The target is a bacterial DUF4325 domain-containing protein.

Target sequence: MRIELKKFGNNLSSRPAGKEAYLSARAYILPKDKNEKVEIDFTGVDVLTPSWADEFLTPIKKEFGDNLVLLPSNNVTIKSTLEFLEEIK

Starting nanobody sequence: EVQLVESGGGLVQPGRSLTLSCAASGSISSLNSMGWYRQAPGKQRELVAAIMLDYARYADSVKGRFTISRDNAKNSIYLQMNSLRPEDTALYYCARRDYGISSRLYWGQGTQVTVSS

This is the structural model for those sequences.
Amino acid sequence: MRIELKKFGNNLSSRPAGKEAYLSARAYILPKDKNEKVEIDFTGVDVLTPSWADEFLTPIKKEFGDNLVLLPSNNVTIKSTLEFLEEIK
Amino acid sequence: EVQLVESGGGLVQPGRSLTLSCAASGSISSLNSMGWYRQAPGKQRELVAAIMLDYARYADSVKGRFTISRDNAKNSIYLQMNSLRPEDTALYYCARRDYGISSRLYWGQGTQVTVSS
């Protein structure tokens, strides 16, 4: 399963927007089988903030563990957010 | 070159408050994160609070008592410490990391906080 985050917008900011995106993905996109790989594609996303990412990615990581794969990005705001959230866990 | 200068430490009685300040050279914009760490005698340095953009996270031992904040106009971060306890006694460090660019970590010199009767 590959999830294109650009479907939620180009500027992924705010905690409420991230929560809404997660609930939508949980209802309609995420596989029922937690052993299935889930790949996150950041292509087309200009901004990803820690608040949005914490509401969307953190619960998916809890559910899928190592089956959650974050595809690489050269976008500095995305890299900064992901590295920050990983360090402060 | 990044330089971090902490201030605001001191000796206070339990239950009192202190505000720590950290002035940074250069911008503390969206390409970096800032934080407060502390090291008590005989213990490892631990994260107290971290901030990036509008996001803040706290160690469990300080949640509800400490608040990290950021003032981009003054190029500074703050740690408001309320309801201080003797176990909060430590050398408090300001830190900066430029995630997404480099894993280099910049430390200040530290400011001593002592909570004692």

All structures and binding effects described here are computed, not measured.

## Variant 1: S33G

Ser33, in the binder's CDR1 loop, rests against target Phe84, and S33G removes its side chain. With this mutation, predicted binding goes up, and the variant becomes the best design so far.

Gly33 has no steady target contact. Binder Met52 and Arg97 also stop packing against target Thr81 and Glu87, respectively. These losses do not explain the gain, though glycine may let the neighbouring residues settle more comfortably.

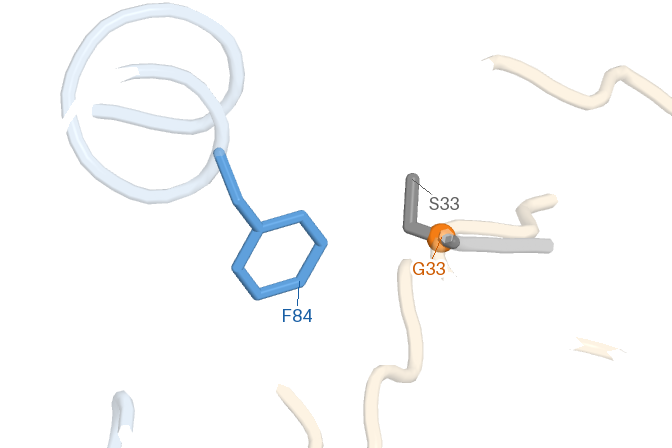
S33G beside target Phe84, with the old side chain in gray, the new residue in orange and the target in blue. Each close-up shows one of several predicted models, with close polar atoms joined by dashes; the text counts only contacts that most of the models share.

## Variant 2: D54Q and Y99V

Binder Asp54 in CDR2 hydrogen-bonds to target Ser51. Tyr99 in CDR3 lies along the target helix bearing Ser80, Glu83, Phe84 and Glu87, with a backbone hydrogen bond to Ser80 and another hydrogen bond to Glu87. Following D54Q and Y99V, the binder is expected to bind far less tightly.

No reliable bound arrangement emerges. Valine is probably too short to replace tyrosine, but the two mutations' effects cannot be separated.

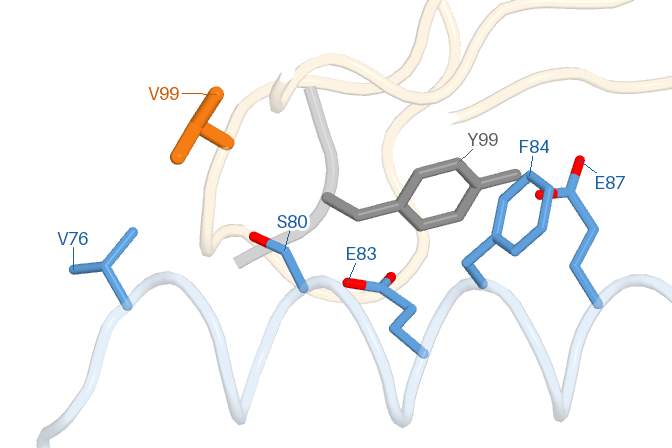
Y99V with target Val76, Ser80, Glu83, Phe84 and Glu87.

## Variant 3: R57A and L105R

R57A shortens a CDR2 arginine that touches target Ile88 and Lys89, while L105R replaces a CDR3 leucine with no steady target contact. The predicted outcome is an improvement, and both mutations are carried forward.

Ala57 still touches target Ile88. Arg105 forms a salt bridge with target Glu87, and binder Arg97 gains one with target Glu83. Moving positive charge away from a lysine and toward glutamates plausibly helps, although neither mutation can be credited alone.

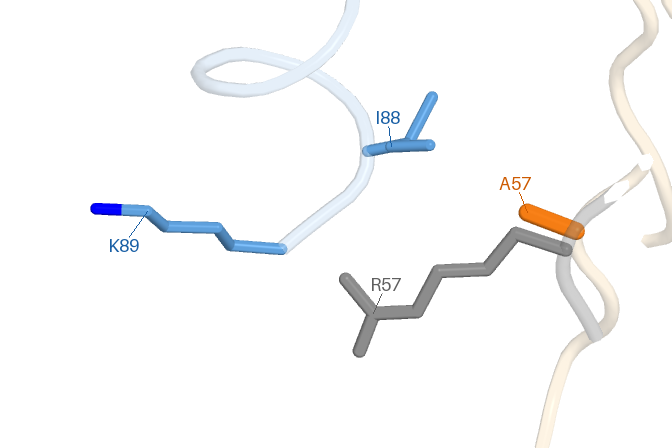
R57A with target Ile88 and Lys89.

## Variant 4: M52K and R105D

Met52 in CDR2 sits against target Pro50, Ser80 and Phe84, and binder Arg105 pairs with target Glu87. With M52K and R105D, modelled binding drops sharply.

Lys52 keeps methionine's partners, reaches target Thr81 and hydrogen-bonds to Ser80. Binder Tyr37 gains a hydrogen bond to target Glu87, but Asp105 makes no steady contact, and binder Arg97 loses its bridge to target Glu83. Partly burying a lysine and placing an acid near glutamates could both be costly.

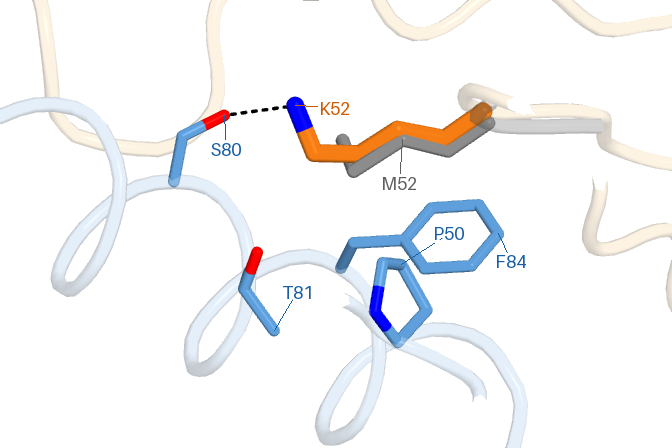
M52K with target Pro50, Ser80, Thr81 and Phe84.

## Variant 5: R97Y

Arg97 in CDR3 forms salt bridges with target Glu83 and Glu87. Following R97Y, the binder is predicted to hold the target much less tightly.

Tyr97 leans on target Glu87 but has no charge to pair with it, and binder Tyr99 loses its own hold on that glutamate. The ring seems both to sacrifice the salt bridges and to disturb a neighbour.

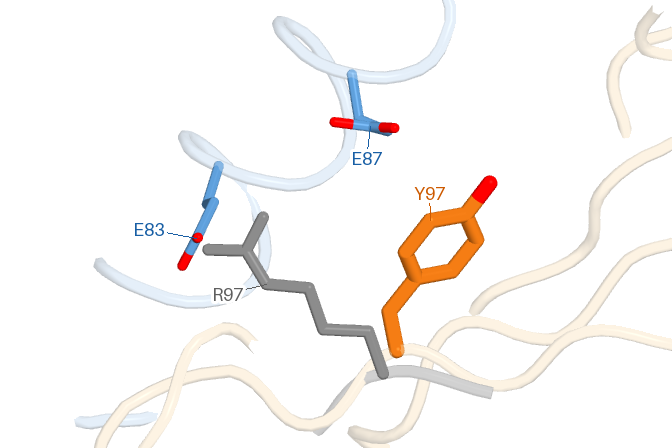
R97Y with target Glu83 and Glu87.

## Variant 6: M52R

M52R alone replaces the methionine lying against target Pro50, Ser80 and Phe84. The computed outcome for target engagement is a large loss.

Arg52 hydrogen-bonds to target Ser80 and still touches Phe84, but leaves Pro50. Binder Leu53 comes off target Thr49, and binder Tyr99 loses its backbone bond to target Ser80. A bulky, charged group probably fits poorly in this largely nonpolar spot, even when it finds a hydrogen bond.

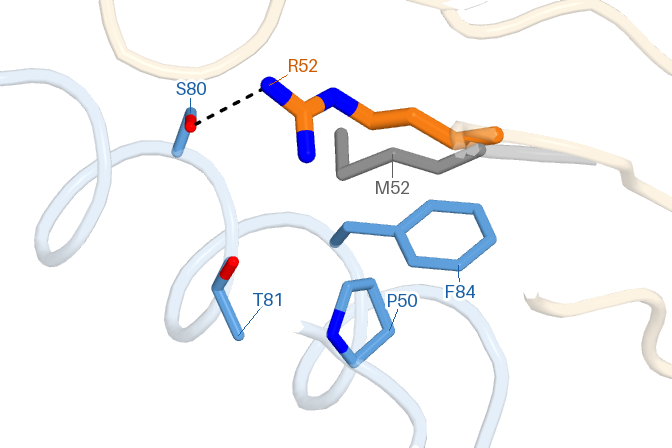
M52R with target Pro50, Ser80, Thr81 and Phe84.

## Variant 7: Y99H

Y99H puts a smaller ring in place of the tyrosine spanning target Ser80, Glu83, Phe84 and Glu87. Predicted binding falls steeply.

His99 touches only target Ser80, and tyrosine's hydrogen bonds are gone. Being aromatic is apparently not enough here: the position seems to need tyrosine's reach along the helix, and perhaps its hydroxyl.

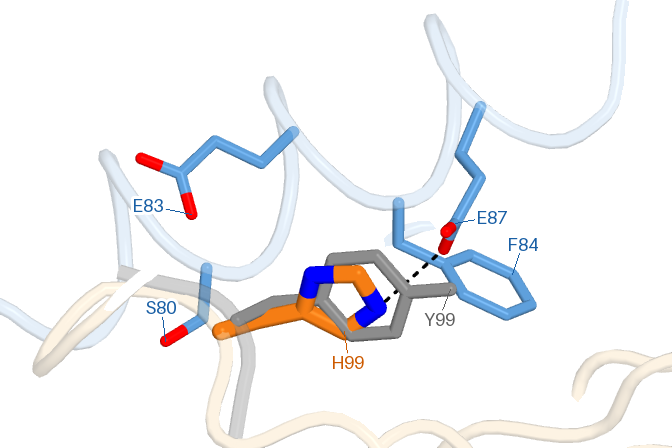
Y99H with target Ser80, Glu83, Phe84 and Glu87.

## Variant 8: L53Y

Leu53 in CDR2 touches target Thr49. Following L53Y, the binder is expected to bind more tightly, and this becomes the best design so far.

Tyr53 keeps target Thr49 and also covers Pro50. Aromatic rings often stack well against proline, so the broader contact is a plausible source of the gain.

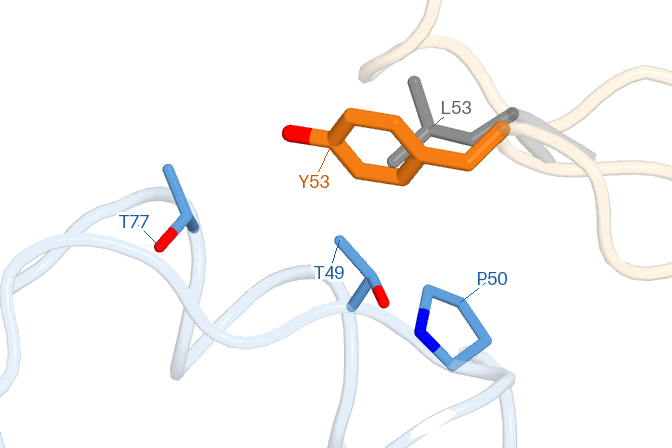
L53Y with target Thr49, Pro50 and Thr77.

## Variant 9: M52R beside Tyr53

M52R recurs, now next to binder Tyr53, with the methionine still contacting target Pro50, Ser80 and Phe84. The predicted result is a large loss.

Arg52 hydrogen-bonds to target Ser80 and Thr81 but again gives up Pro50, while binder Leu31 leaves target Thr77. The new bonds probably fail to repay the cost of stripping water from a charged group.

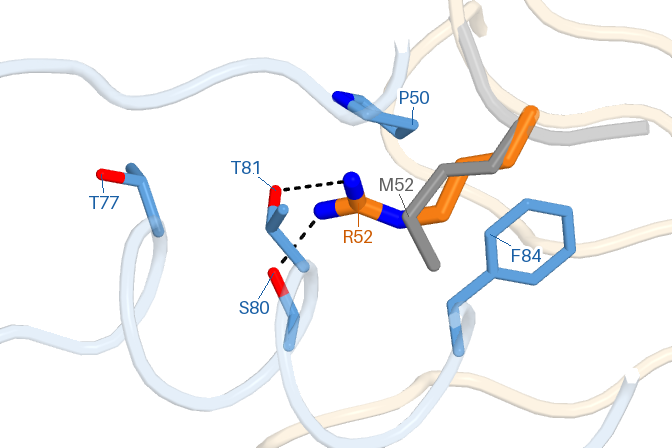
M52R with target Pro50, Thr77, Ser80, Thr81 and Phe84.

## Variant 10: A50D

Ala50 in CDR2 sets its methyl group against target Phe84. With A50D, computed binding goes down a long way.

The binder shifts on the target. Asp50 now touches and hydrogen-bonds to target Tyr28, and binder Tyr99 loses its hydrogen bond to target Glu87. A carboxylate is likely a poor neighbour for the phenyl ring, which could explain the shift.

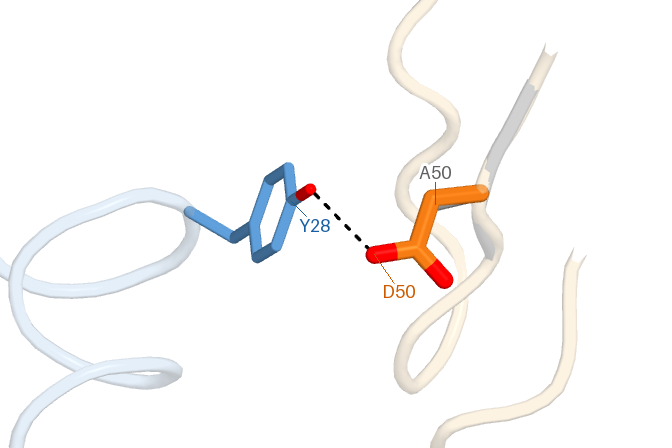
A50D with target Tyr28, the old binder overlaid on the new pose.

## Variant 11: I101Y

Ile101 in CDR3 makes a nonpolar contact with target Val76. Following I101Y, the binder is predicted to bind less tightly.

Tyr101 finds no lasting partner, and binder Gly100 loses its backbone hydrogen bond to target Glu83. The ring may be too large to sit where isoleucine does without moving the loop.

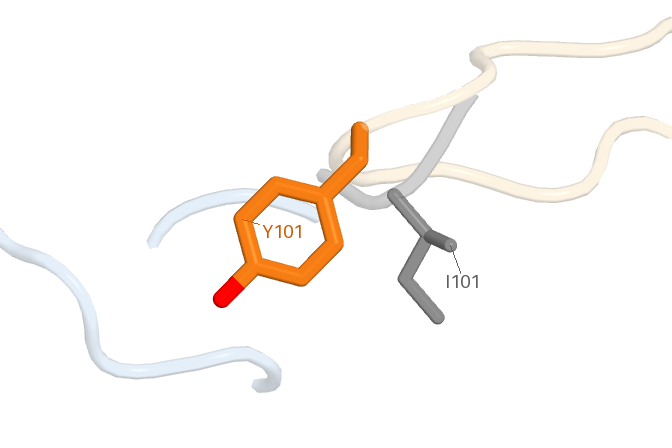
I101Y, the old binder overlaid on the new pose, with no target residue near enough to draw.

## Variant 12: G100M

G100M adds a side chain to a CDR3 glycine whose backbone hydrogen-bonds to target Glu83. The modelled outcome is a loss of engagement.

Met100 reaches target Val76, but binder Ile101 no longer does. Target Glu83 loses both the backbone bond and its salt bridge with binder Arg97. Glycine probably permits a loop shape that serves its neighbours too.

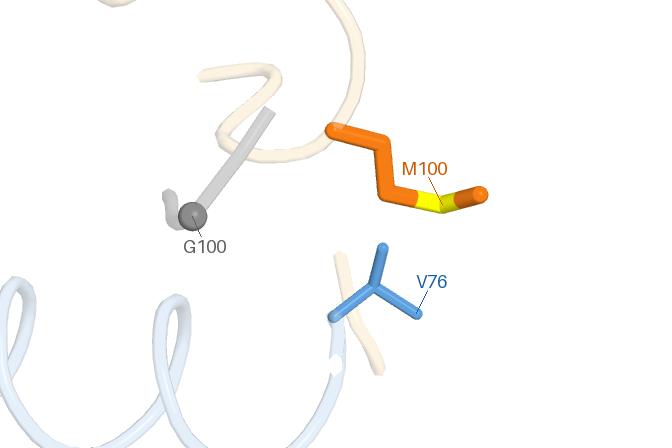
G100M with target Val76, the old binder overlaid on the new pose.

## Variant 13: D54N and R97L

Binder Asp54 hydrogen-bonds to target Ser51, and binder Arg97 bridges target Glu83 and Glu87. When D54N and R97L remove both charges, predicted binding drops sharply.

Asn54 preserves the hydrogen bond, whereas Leu97 only grazes target Glu87. The missing salt bridges are the likelier cause, in keeping with R97Y, though D54N is never tested alone.

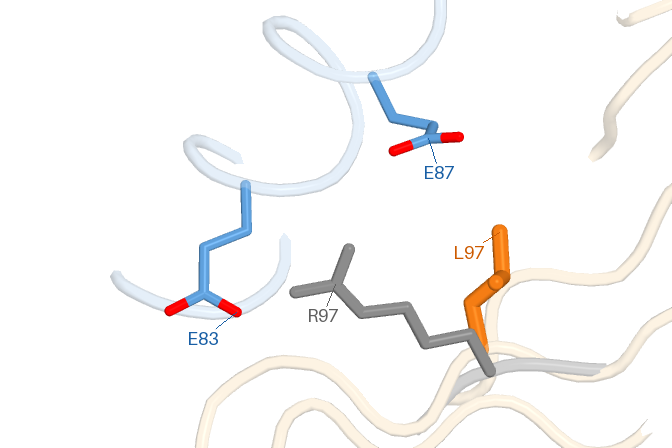
R97L with target Glu83 and Glu87.

## Variant 14: Y99L

Y99L substitutes a branched, nonpolar side chain for the ring covering target Ser80, Glu83, Phe84 and Glu87. This binder is expected to bind far less tightly.

Leu99 merely brushes target Val76 and Ser80, and binder Gly100 and Ile101 lose their respective contacts with target Glu83 and Val76. This suggests that tyrosine also anchors the adjoining stretch of CDR3.

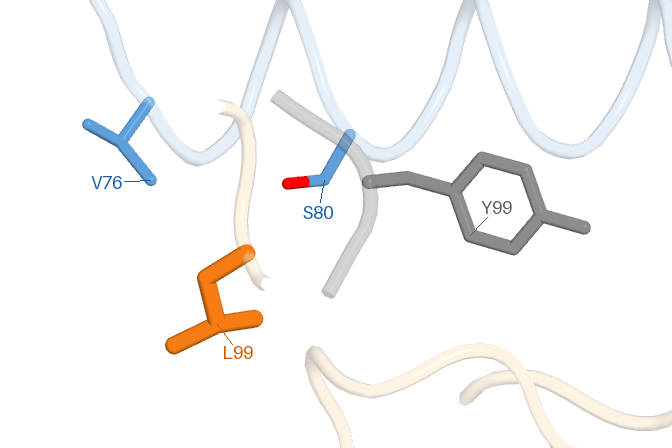
Y99L with target Val76 and Ser80, the old binder overlaid on the new pose.

## Variant 15: L31N and Y53L

Leu31 in CDR1 touches target Thr77, and binder Tyr53 covers target Thr49 and Pro50. The predicted outcome of L31N and Y53L is a large loss.

Asn31 scarcely reaches target Ser80, Leu53 keeps only target Thr49, and binder Gly100 and Ile101 lose their contacts. Y53L undoes an earlier gain, and the more polar residue at position 31 may add to the cost.

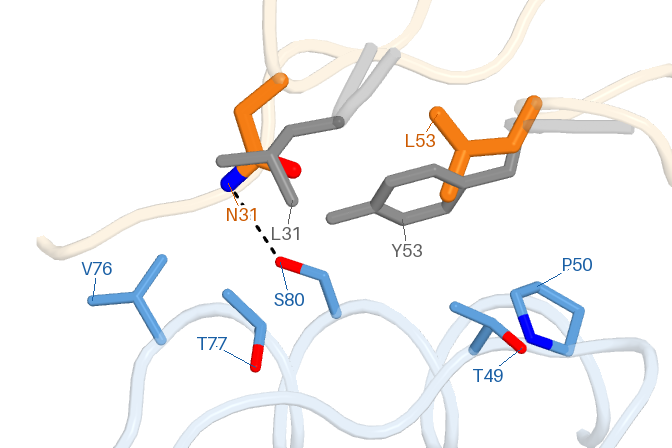
Y53L and L31N with target Thr49, Pro50, Val76, Thr77 and Ser80.

## Variant 16: Y53L and G100D

Y53L removes the ring lying on target Thr49 and Pro50, and G100D replaces the glycine bonded to target Glu83. Computed binding falls far below that of the best design so far.

Leu53 touches both of tyrosine's partners this time, but Asp100 has no steady contact, and binder Tyr99 stops packing against target Glu87. Beyond the cost of reverting position 53, aspartate may distort the loop or be repelled by the target's glutamates.

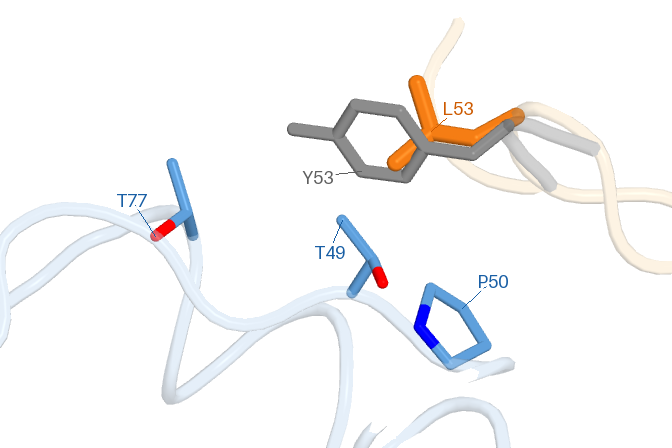
Y53L with target Thr49, Pro50 and Thr77.

## The best design and what the target favors

Variant 8 is the best overall, carrying S33G, L53Y, R57A and L105R. It is predicted to bind far better than the start, with moderate confidence in the modelled interface.

Final sequence: EVQLVESGGGLVQPGRSLTLSCAASGSISSLNGMGWYRQAPGKQRELVAAIMYDYAAYADSVKGRFTISRDNAKNSIYLQMNSLRPEDTALYYCARRDYGISSRRYWGQGTQVTVSS

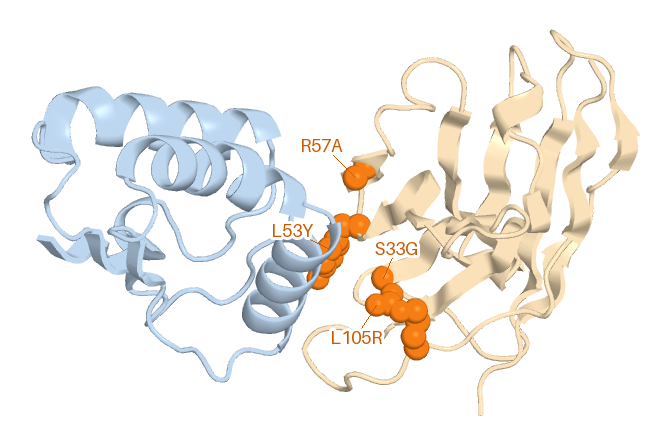
The final complex, with the target in pale blue, the binder in pale orange and side chains that differ from the start as orange spheres.

The predictions favor a binder that surrounds target Phe84 with uncharged side chains: a small Ala50, a flexible, nonpolar Met52, and tyrosines at 55 and 99. Tyr99 outperforms every replacement tried. Tyr55, which is never varied, also hydrogen-bonds to target Asp54 and joins binder Leu47 and Ala57 against target Ile88.

Opposite target Glu83 and Glu87, they favor positive charge from Arg97 and probably Arg105, whose benefit is seen only together with Ala57. Around this core, they prefer binder Tyr53 over target Thr49 and Pro50, binder Ile101 against target Val76, and glycines at binder positions 33 and 100. Binder Leu31 and Asp54 also make contacts, but neither is tested in isolation.

The changes to avoid, by these predictions, are charge at binder positions 50 and 52, smaller residues at 99, neutral ones at 97, added bulk at 100 or 101, and probably acids in CDR3 near the target's glutamates.